# Side-chain swaps in a minibinder against an acyl-CoA thioesterase

The target is an acyl-CoA thioesterase from *Azovibrio restrictus*.

Target sequence: MPKEENMFGDIFGGWVMAHVDLAGGVEAMRYSRGRVATVAVNAFQFHQPVSSGDVVSFYARVLSVGRTSMTIAVEVYAERHPQNPVTVKVTEATLTYVAMGPDGNKRDVPRENA

Starting binder sequence: RNEVRLNDNYTVLIIIQTVTVPRRGEPRDVEISVLLAREDGEWVFIGWRFTGASPEIFSSKDFELDVELEVRGERLTVDVDVREKQ

All structures and binding effects described here are computed predictions, not experimental observations.

## 1. R49->M

Binder R49, on strand 4, only grazes L22 in the target's helix. The predicted effect of the swap is neutral, and the starting design remains the incumbent, the best design so far. Methionine does pack against L22, but this added hydrophobic contact apparently counts for little.

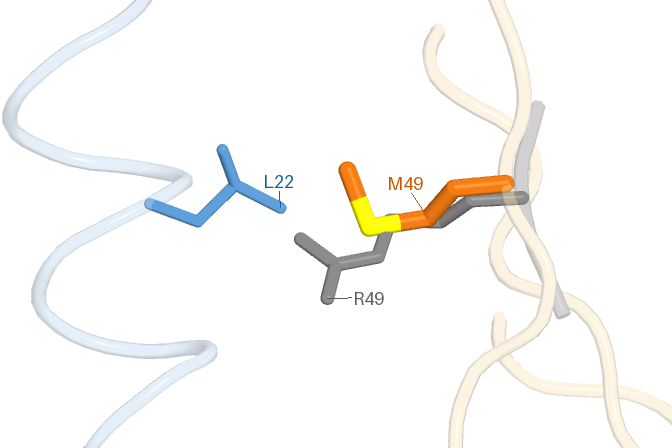
R49->M beside target L22, with the old side chain gray, the new one orange and target residues blue. Throughout, dashed lines are the polar contacts of just the one model drawn; the text goes by what most predictions agree on, which may be fewer bonds.

## 2. T11->S/I15->V

On binder strand 2, T11 hydrogen-bonds to target E27 and pairs backbone to backbone with A60, while I15 brushes target V55, V56 and S57. The predicted effect is positive, making this variant the incumbent. S11 keeps the backbone pairing but loses the E27 bond, and V15 stays marginal. The contacts do not explain the gain, and neither swap can be credited alone.

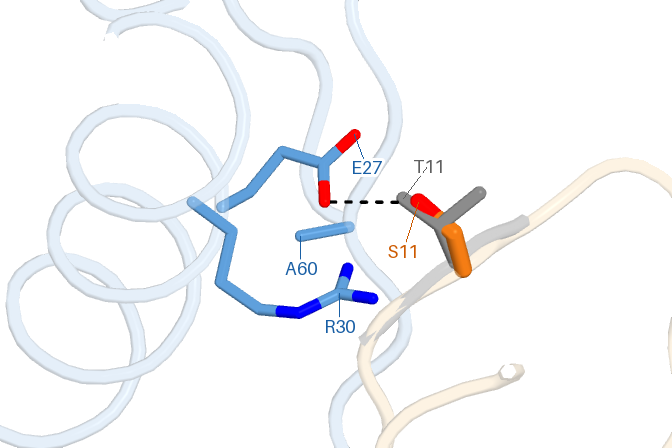
T11->S with target E27, R30 and A60.

## 3. R5->P

R5, on binder strand 1, makes a backbone hydrogen bond to target Y59. Here the predicted effect is positive, and P5 is carried forward. Proline retains that bond, which its carbonyl can still accept, and packs against target E79. Binder R75 also gains a hydrogen bond to target T87. The rigid ring may steady the strand in a shape suited to this surface.

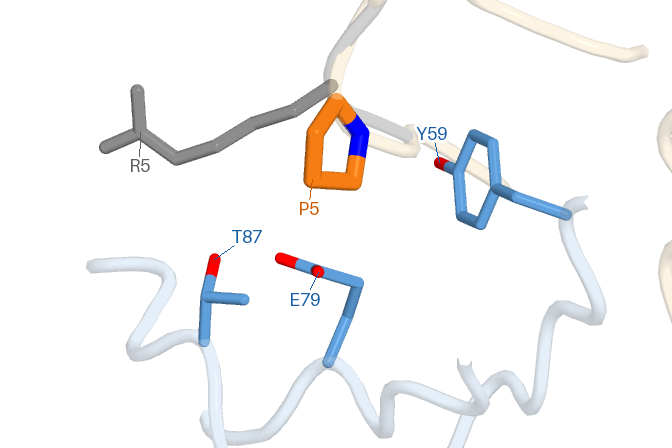
R5->P with target Y59, E79 and T87.

## 4. E3->S/I16->V

Binder E3 lies at the fringe of target E79. Binder I16 packs against target H19, V56 and F58 and pairs with the V56 backbone. Together the swaps have a positive predicted effect, and both join the incumbent.

V16 keeps the pairing and packs against W15, H19 and F58, while binder Q17 gains contact with target V55. S3 lightly touches target E79 and P85. Valine may fit the aromatic patch better, or removing a negative charge near E79 may help.

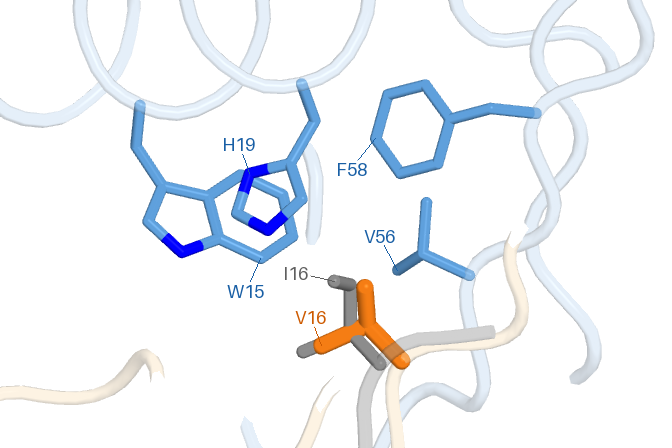
I16->V with target W15, H19, V56 and F58.

## 5. R1->F/R49->V

These binder arginines make only glancing contacts, R1 with target P82 and R49 with target L22. The predicted effect is negative, so the incumbent stands. Neither replacement touches the target consistently. Such small contact changes hardly explain the decline, though trading charges for exposed hydrophobic groups could contribute.

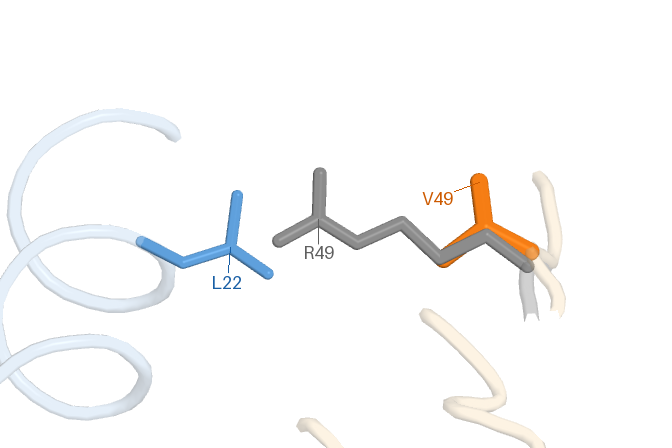
R49->V near target L22.

## 6. N2->H/R75->D

Binder N2 rests against target V55, and R75, on binder strand 6, forms a salt bridge with target E79. The pair is dropped after a negative predicted effect. H2 still meets V55, but D75 has no stable contact. Packing also disappears between binder V4 and target S57, and between binder V16 and target H19. Losing the salt bridge is a plausible cause, although the charge reversal is not tested alone.

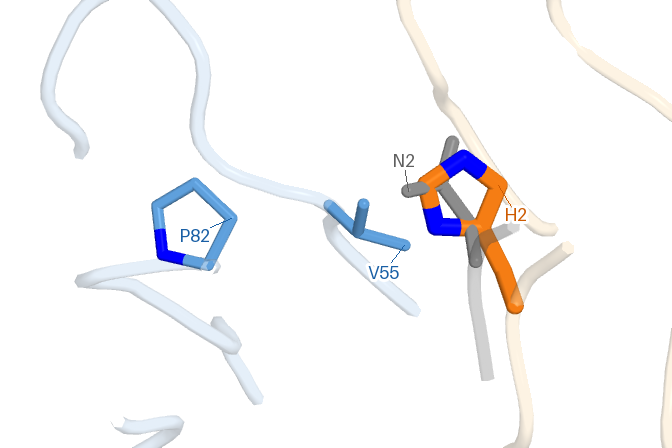
N2->H with target V55 and P82.

## 7. N2->L/S3->Y

In the incumbent, N2 packs against target V55 and S3 skims target E79 and P85. The predicted effect is strongly negative, and neither swap is kept.

L2 still touches V55, but the strand's contacts rearrange. Binder Y3 takes over the backbone bond to target Y59 from P5, and binder V4 moves from target S57 to Y59. Binder P5 now packs on Y59, while N7 leaves it. This suggests that strand 1 slips out of its preferred alignment.

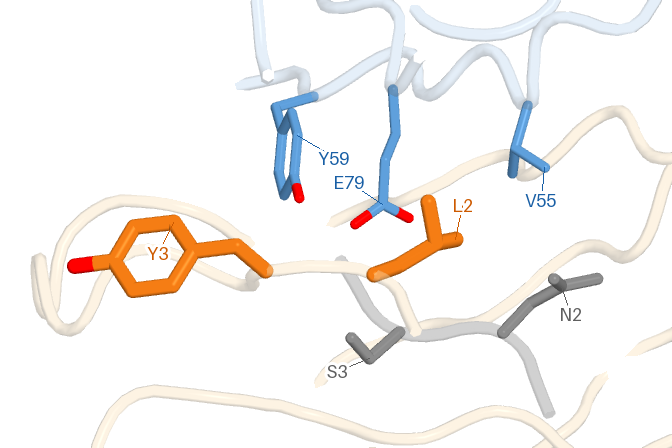
N2->L/S3->Y with target V55, Y59 and E79, the old binder overlaid on the new pose.

## 8. V12->T/I14->D/S33->Y/A37->E

On binder strand 2, V12 packs against target V26 and E27, and I14 against target L22, A23 and F58. On strand 3, S33 hydrogen-bonds to target H19 and A37 touches target R30. The combination has a negative predicted effect and is discarded.

Backbone pairing survives, T12 hydrogen-bonds to E27, and E37 still touches R30. However, D14 loses L22, and Y33 trades the H19 bond for packing on L22. Binder E39 also loses its salt bridge with R30, and binder T51 its contact with H19. Placing aspartate's charge in a hydrophobic patch is a likely cost, though the other swaps may share responsibility.

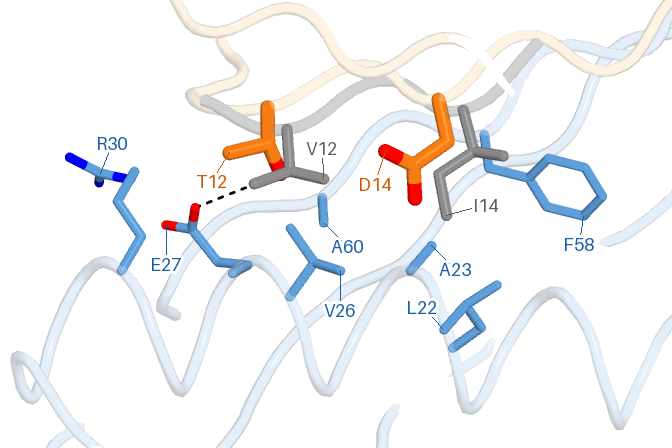
I14->D/V12->T with target L22, A23, V26, E27, R30, F58 and A60.

## 9. Y10->F

Binder loop residue Y10 lies against target Y59, A60, R61 and E75, and hydrogen-bonds to E75. With a neutral predicted effect, the incumbent is unchanged. F10 preserves the packing without the bond, and binder E31 gains contact with target W15. The hydroxyl appears dispensable, perhaps because water can satisfy E75 equally well.

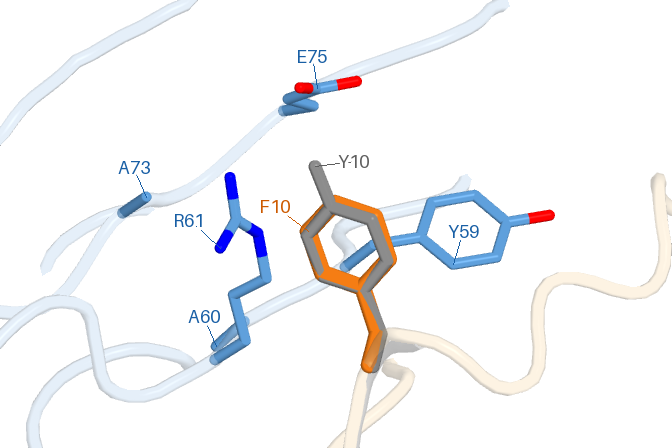
Y10->F with target Y59, A60, R61, A73 and E75.

## 10. V15->A/I46->A

Binder V15 brushes target V55 and V56, and binder I46 brushes target V26 and R30. Shortening both gives a negative predicted effect, so the incumbent stays. A15 remains marginal and A46 loses touch, although packing appears elsewhere, including binder L35 on target V26. The interface offers no clear explanation. Branched residues favor strands more than alanine does, so the binder's own sheet may suffer.

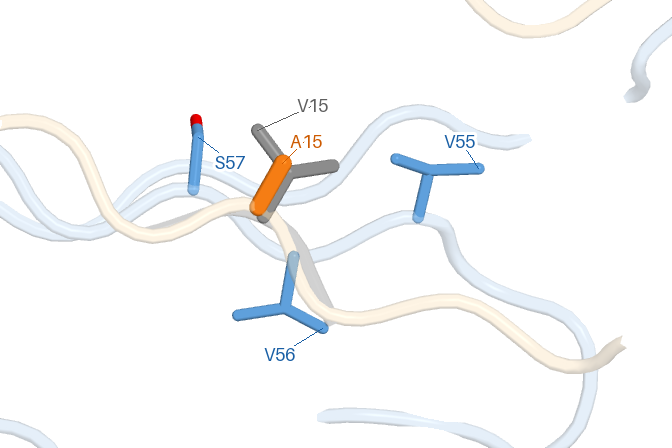
V15->A with target V55, V56 and S57.

## 11. R49->Q

The incumbent's R49 still makes only light contact with target L22. This swap is neutral in its predicted effect and is not adopted. Q49 grazes target H19 and L22, while binder V16 loses its packing on H19. A positive charge seems unnecessary at this position.

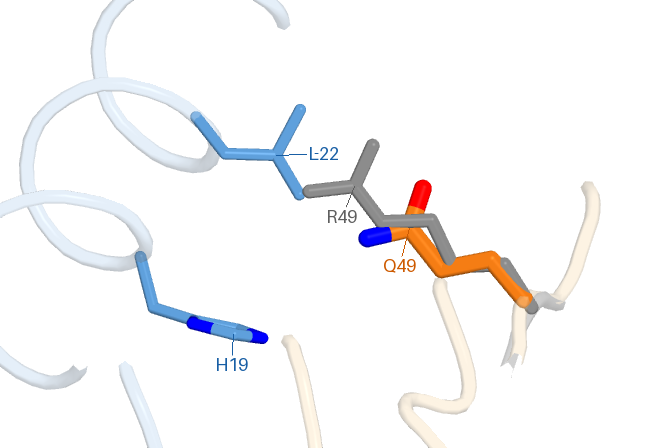
R49->Q with target H19 and L22.

## 12. R49->F

An aromatic ring replaces the same binder arginine at the edge of target L22. The predicted effect is again neutral, and R49 stays. F49 packs against L22, while binder V16 loses contact with target H19. As with methionine, reaching L22 from here seems to bring no net benefit.

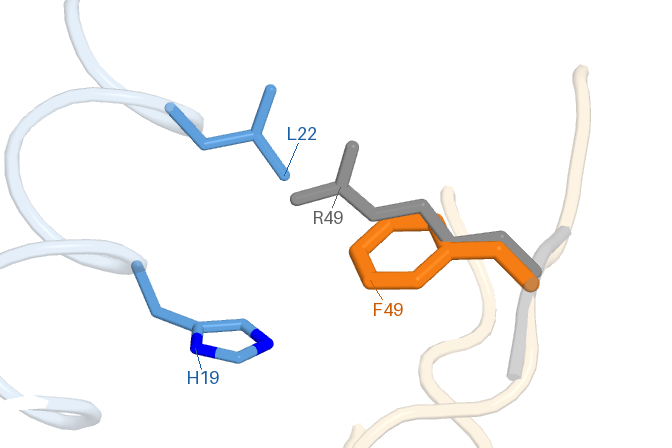
R49->F with target H19 and L22.

## 13. Y10->F/V12->T/V30->A/L35->F

Binder Y10 covers target Y59 to R61 and bonds to E75, while V12 packs against target V26 and E27. On binder strand 3, V30 has no regular target contact and L35 just reaches target V26. The predicted effect is positive, and all four swaps enter the incumbent.

T12 keeps valine's packing and backbone pairing with target A60, and adds hydrogen bonds to target E27 and R30. F35 packs against target L22 and V26. Binder S11 bonds to E27 and, like binder R38, gains a backbone bond to R30, although binder E39 loses its salt bridge there. F10 keeps its packing without the E75 bond, and A30 stays clear of the target.

A closer polar and hydrophobic fit along the target helix probably explains the gain. Y10->F was neutral alone, which points toward the other swaps without singling one out.

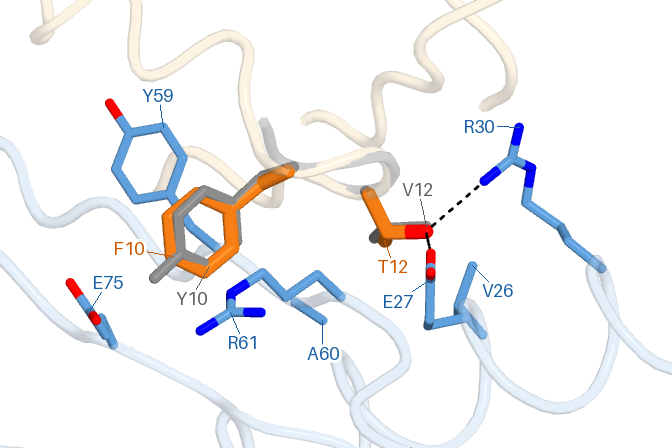
V12->T/Y10->F with target V26, E27, R30, Y59, A60, R61 and E75.

## 14. N2->Q/L13->E/V16->I/R75->E

Binder N2 touches target V55, L13 lies on target S57 and Y59, and V16 meets target W15, H19 and F58. Binder R75 engages target E79 and T87. A strongly negative predicted effect leaves the incumbent in place.

Q2 and I16 preserve their predecessors' contacts. E13 packs on and hydrogen-bonds to Y59 but leaves S57, and E75 in the binder puts a like charge beside target E79. Binder T12 loses its backbone bond to target E27, and binder I14 and Q17 lose packing on target F58 and V55, respectively. Charge repulsion, consistent with variant 6, and a looser strand 2 are plausible causes.

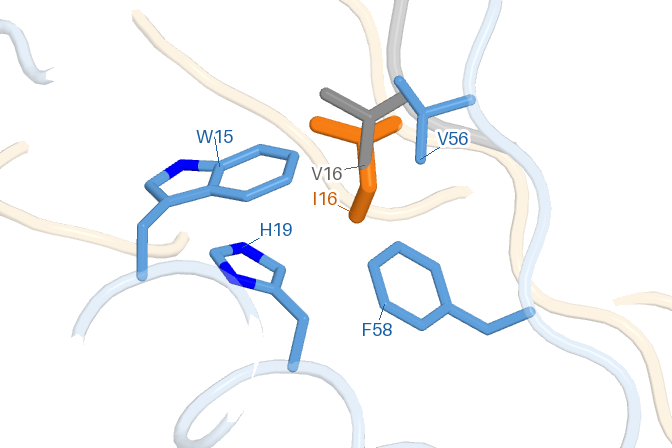
V16->I with target W15, H19, V56 and F58.

## 15. I14->Y/A37->W

Binder I14 sits among target L22, A23 and F58, and binder A37 lies against target R30. For these larger side chains the predicted effect is negative, and neither is retained.

Y14 keeps isoleucine's contacts and adds packing and a hydrogen bond with target H19, while W37 stays on R30. However, binder V16 and S33 lose their hold on H19, and binder T12 loses its backbone bond to target E27. The added bulk may displace neighbors that already fit well.

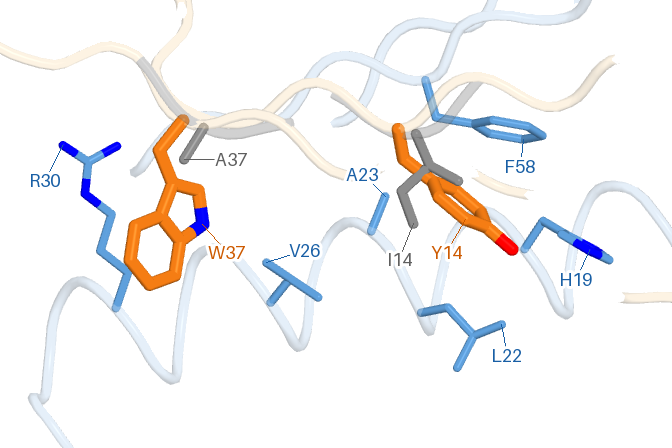
I14->Y/A37->W with target H19, L22, A23, V26, R30 and F58.

## 16. F10->Y

Binder F10 packs against target Y59, A60, R61 and E75. Restoring tyrosine has a neutral predicted effect, so F10 remains. The hydrogen bond to E75 returns with the same packing, supporting the inference from variant 9 that this bond adds little.

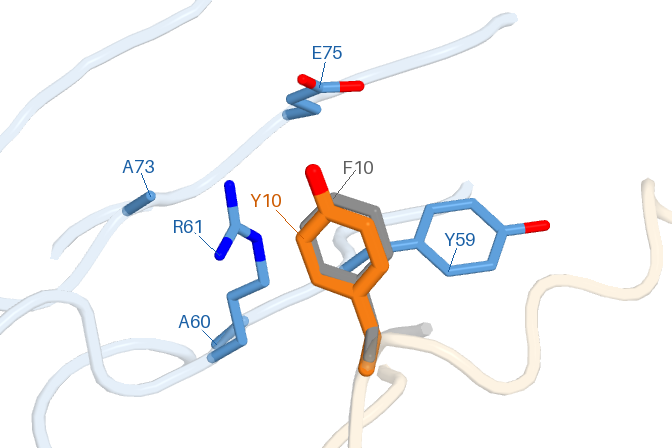
F10->Y with target Y59, A60, R61, A73 and E75.

## 17. N7->S/F10->D

Binder loop residue N7 touches target Y59, and F10 spans target Y59 to R61 and E75. The predicted effect is neutral, and the incumbent holds. S7 still meets Y59, while D10 retains Y59, A60 and R61 but loses E75. Even the aromatic ring appears optional, at least alongside S7.

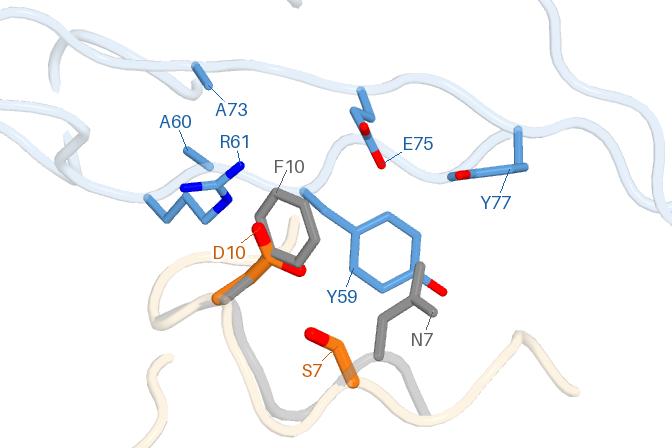
F10->D/N7->S with target Y59, A60, R61, A73, E75 and Y77.

## Best design and target preferences

Variant 13 is the best design overall, with a confidently modelled interface and a strongly positive predicted effect relative to the start. It carries E3->S/R5->P/Y10->F/T11->S/V12->T/I15->V/I16->V/V30->A/L35->F.

Final binder sequence: RNSVPLNDNFSTLIVVQTVTVPRRGEPRDAEISVFLAREDGEWVFIGWRFTGASPEIFSSKDFELDVELEVRGERLTVDVDVREKQ

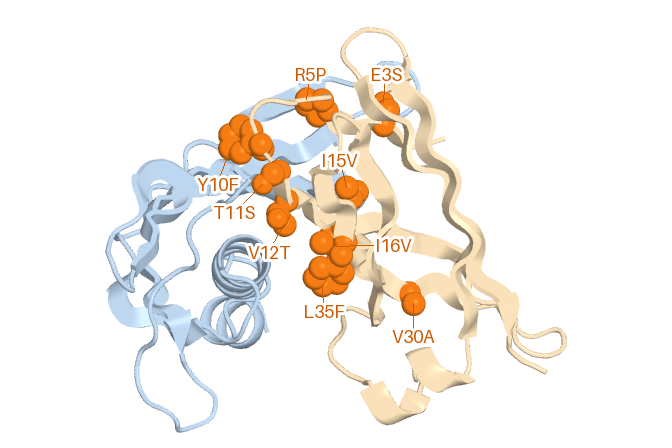
The final complex, with the target pale blue, the binder pale orange and side chains that differ from the start as orange spheres.

The predictions favor a binder whose strand 2 pairs with the target backbone at V56, F58 and A60. Moderately sized hydrophobic side chains suit this strand: I14 against target L22, A23 and F58, V16 against target W15, H19 and F58, and L13 over target S57 and Y59. Along the target helix, the favored combination has binder F35 covering L22 and V26, small hydroxyl residues at binder 11 and 12 bonding to E27 and R30, and binder S33 bonding to H19. Proline at binder 5 is favored beside target Y59, as is a positive side chain at binder 75 facing target E79. Binder positions 10 and 49 tolerate varied chemistry.

The changes to avoid come from combined swaps, so individual blame is uncertain. The predictions disfavor variants with acidic residues at binder 13, 14 or 75, large aromatics at 14 and 37, bulky residues at 2 and 3 together, hydrophobic residues at 1 and 49 together, or alanines at both 15 and 46.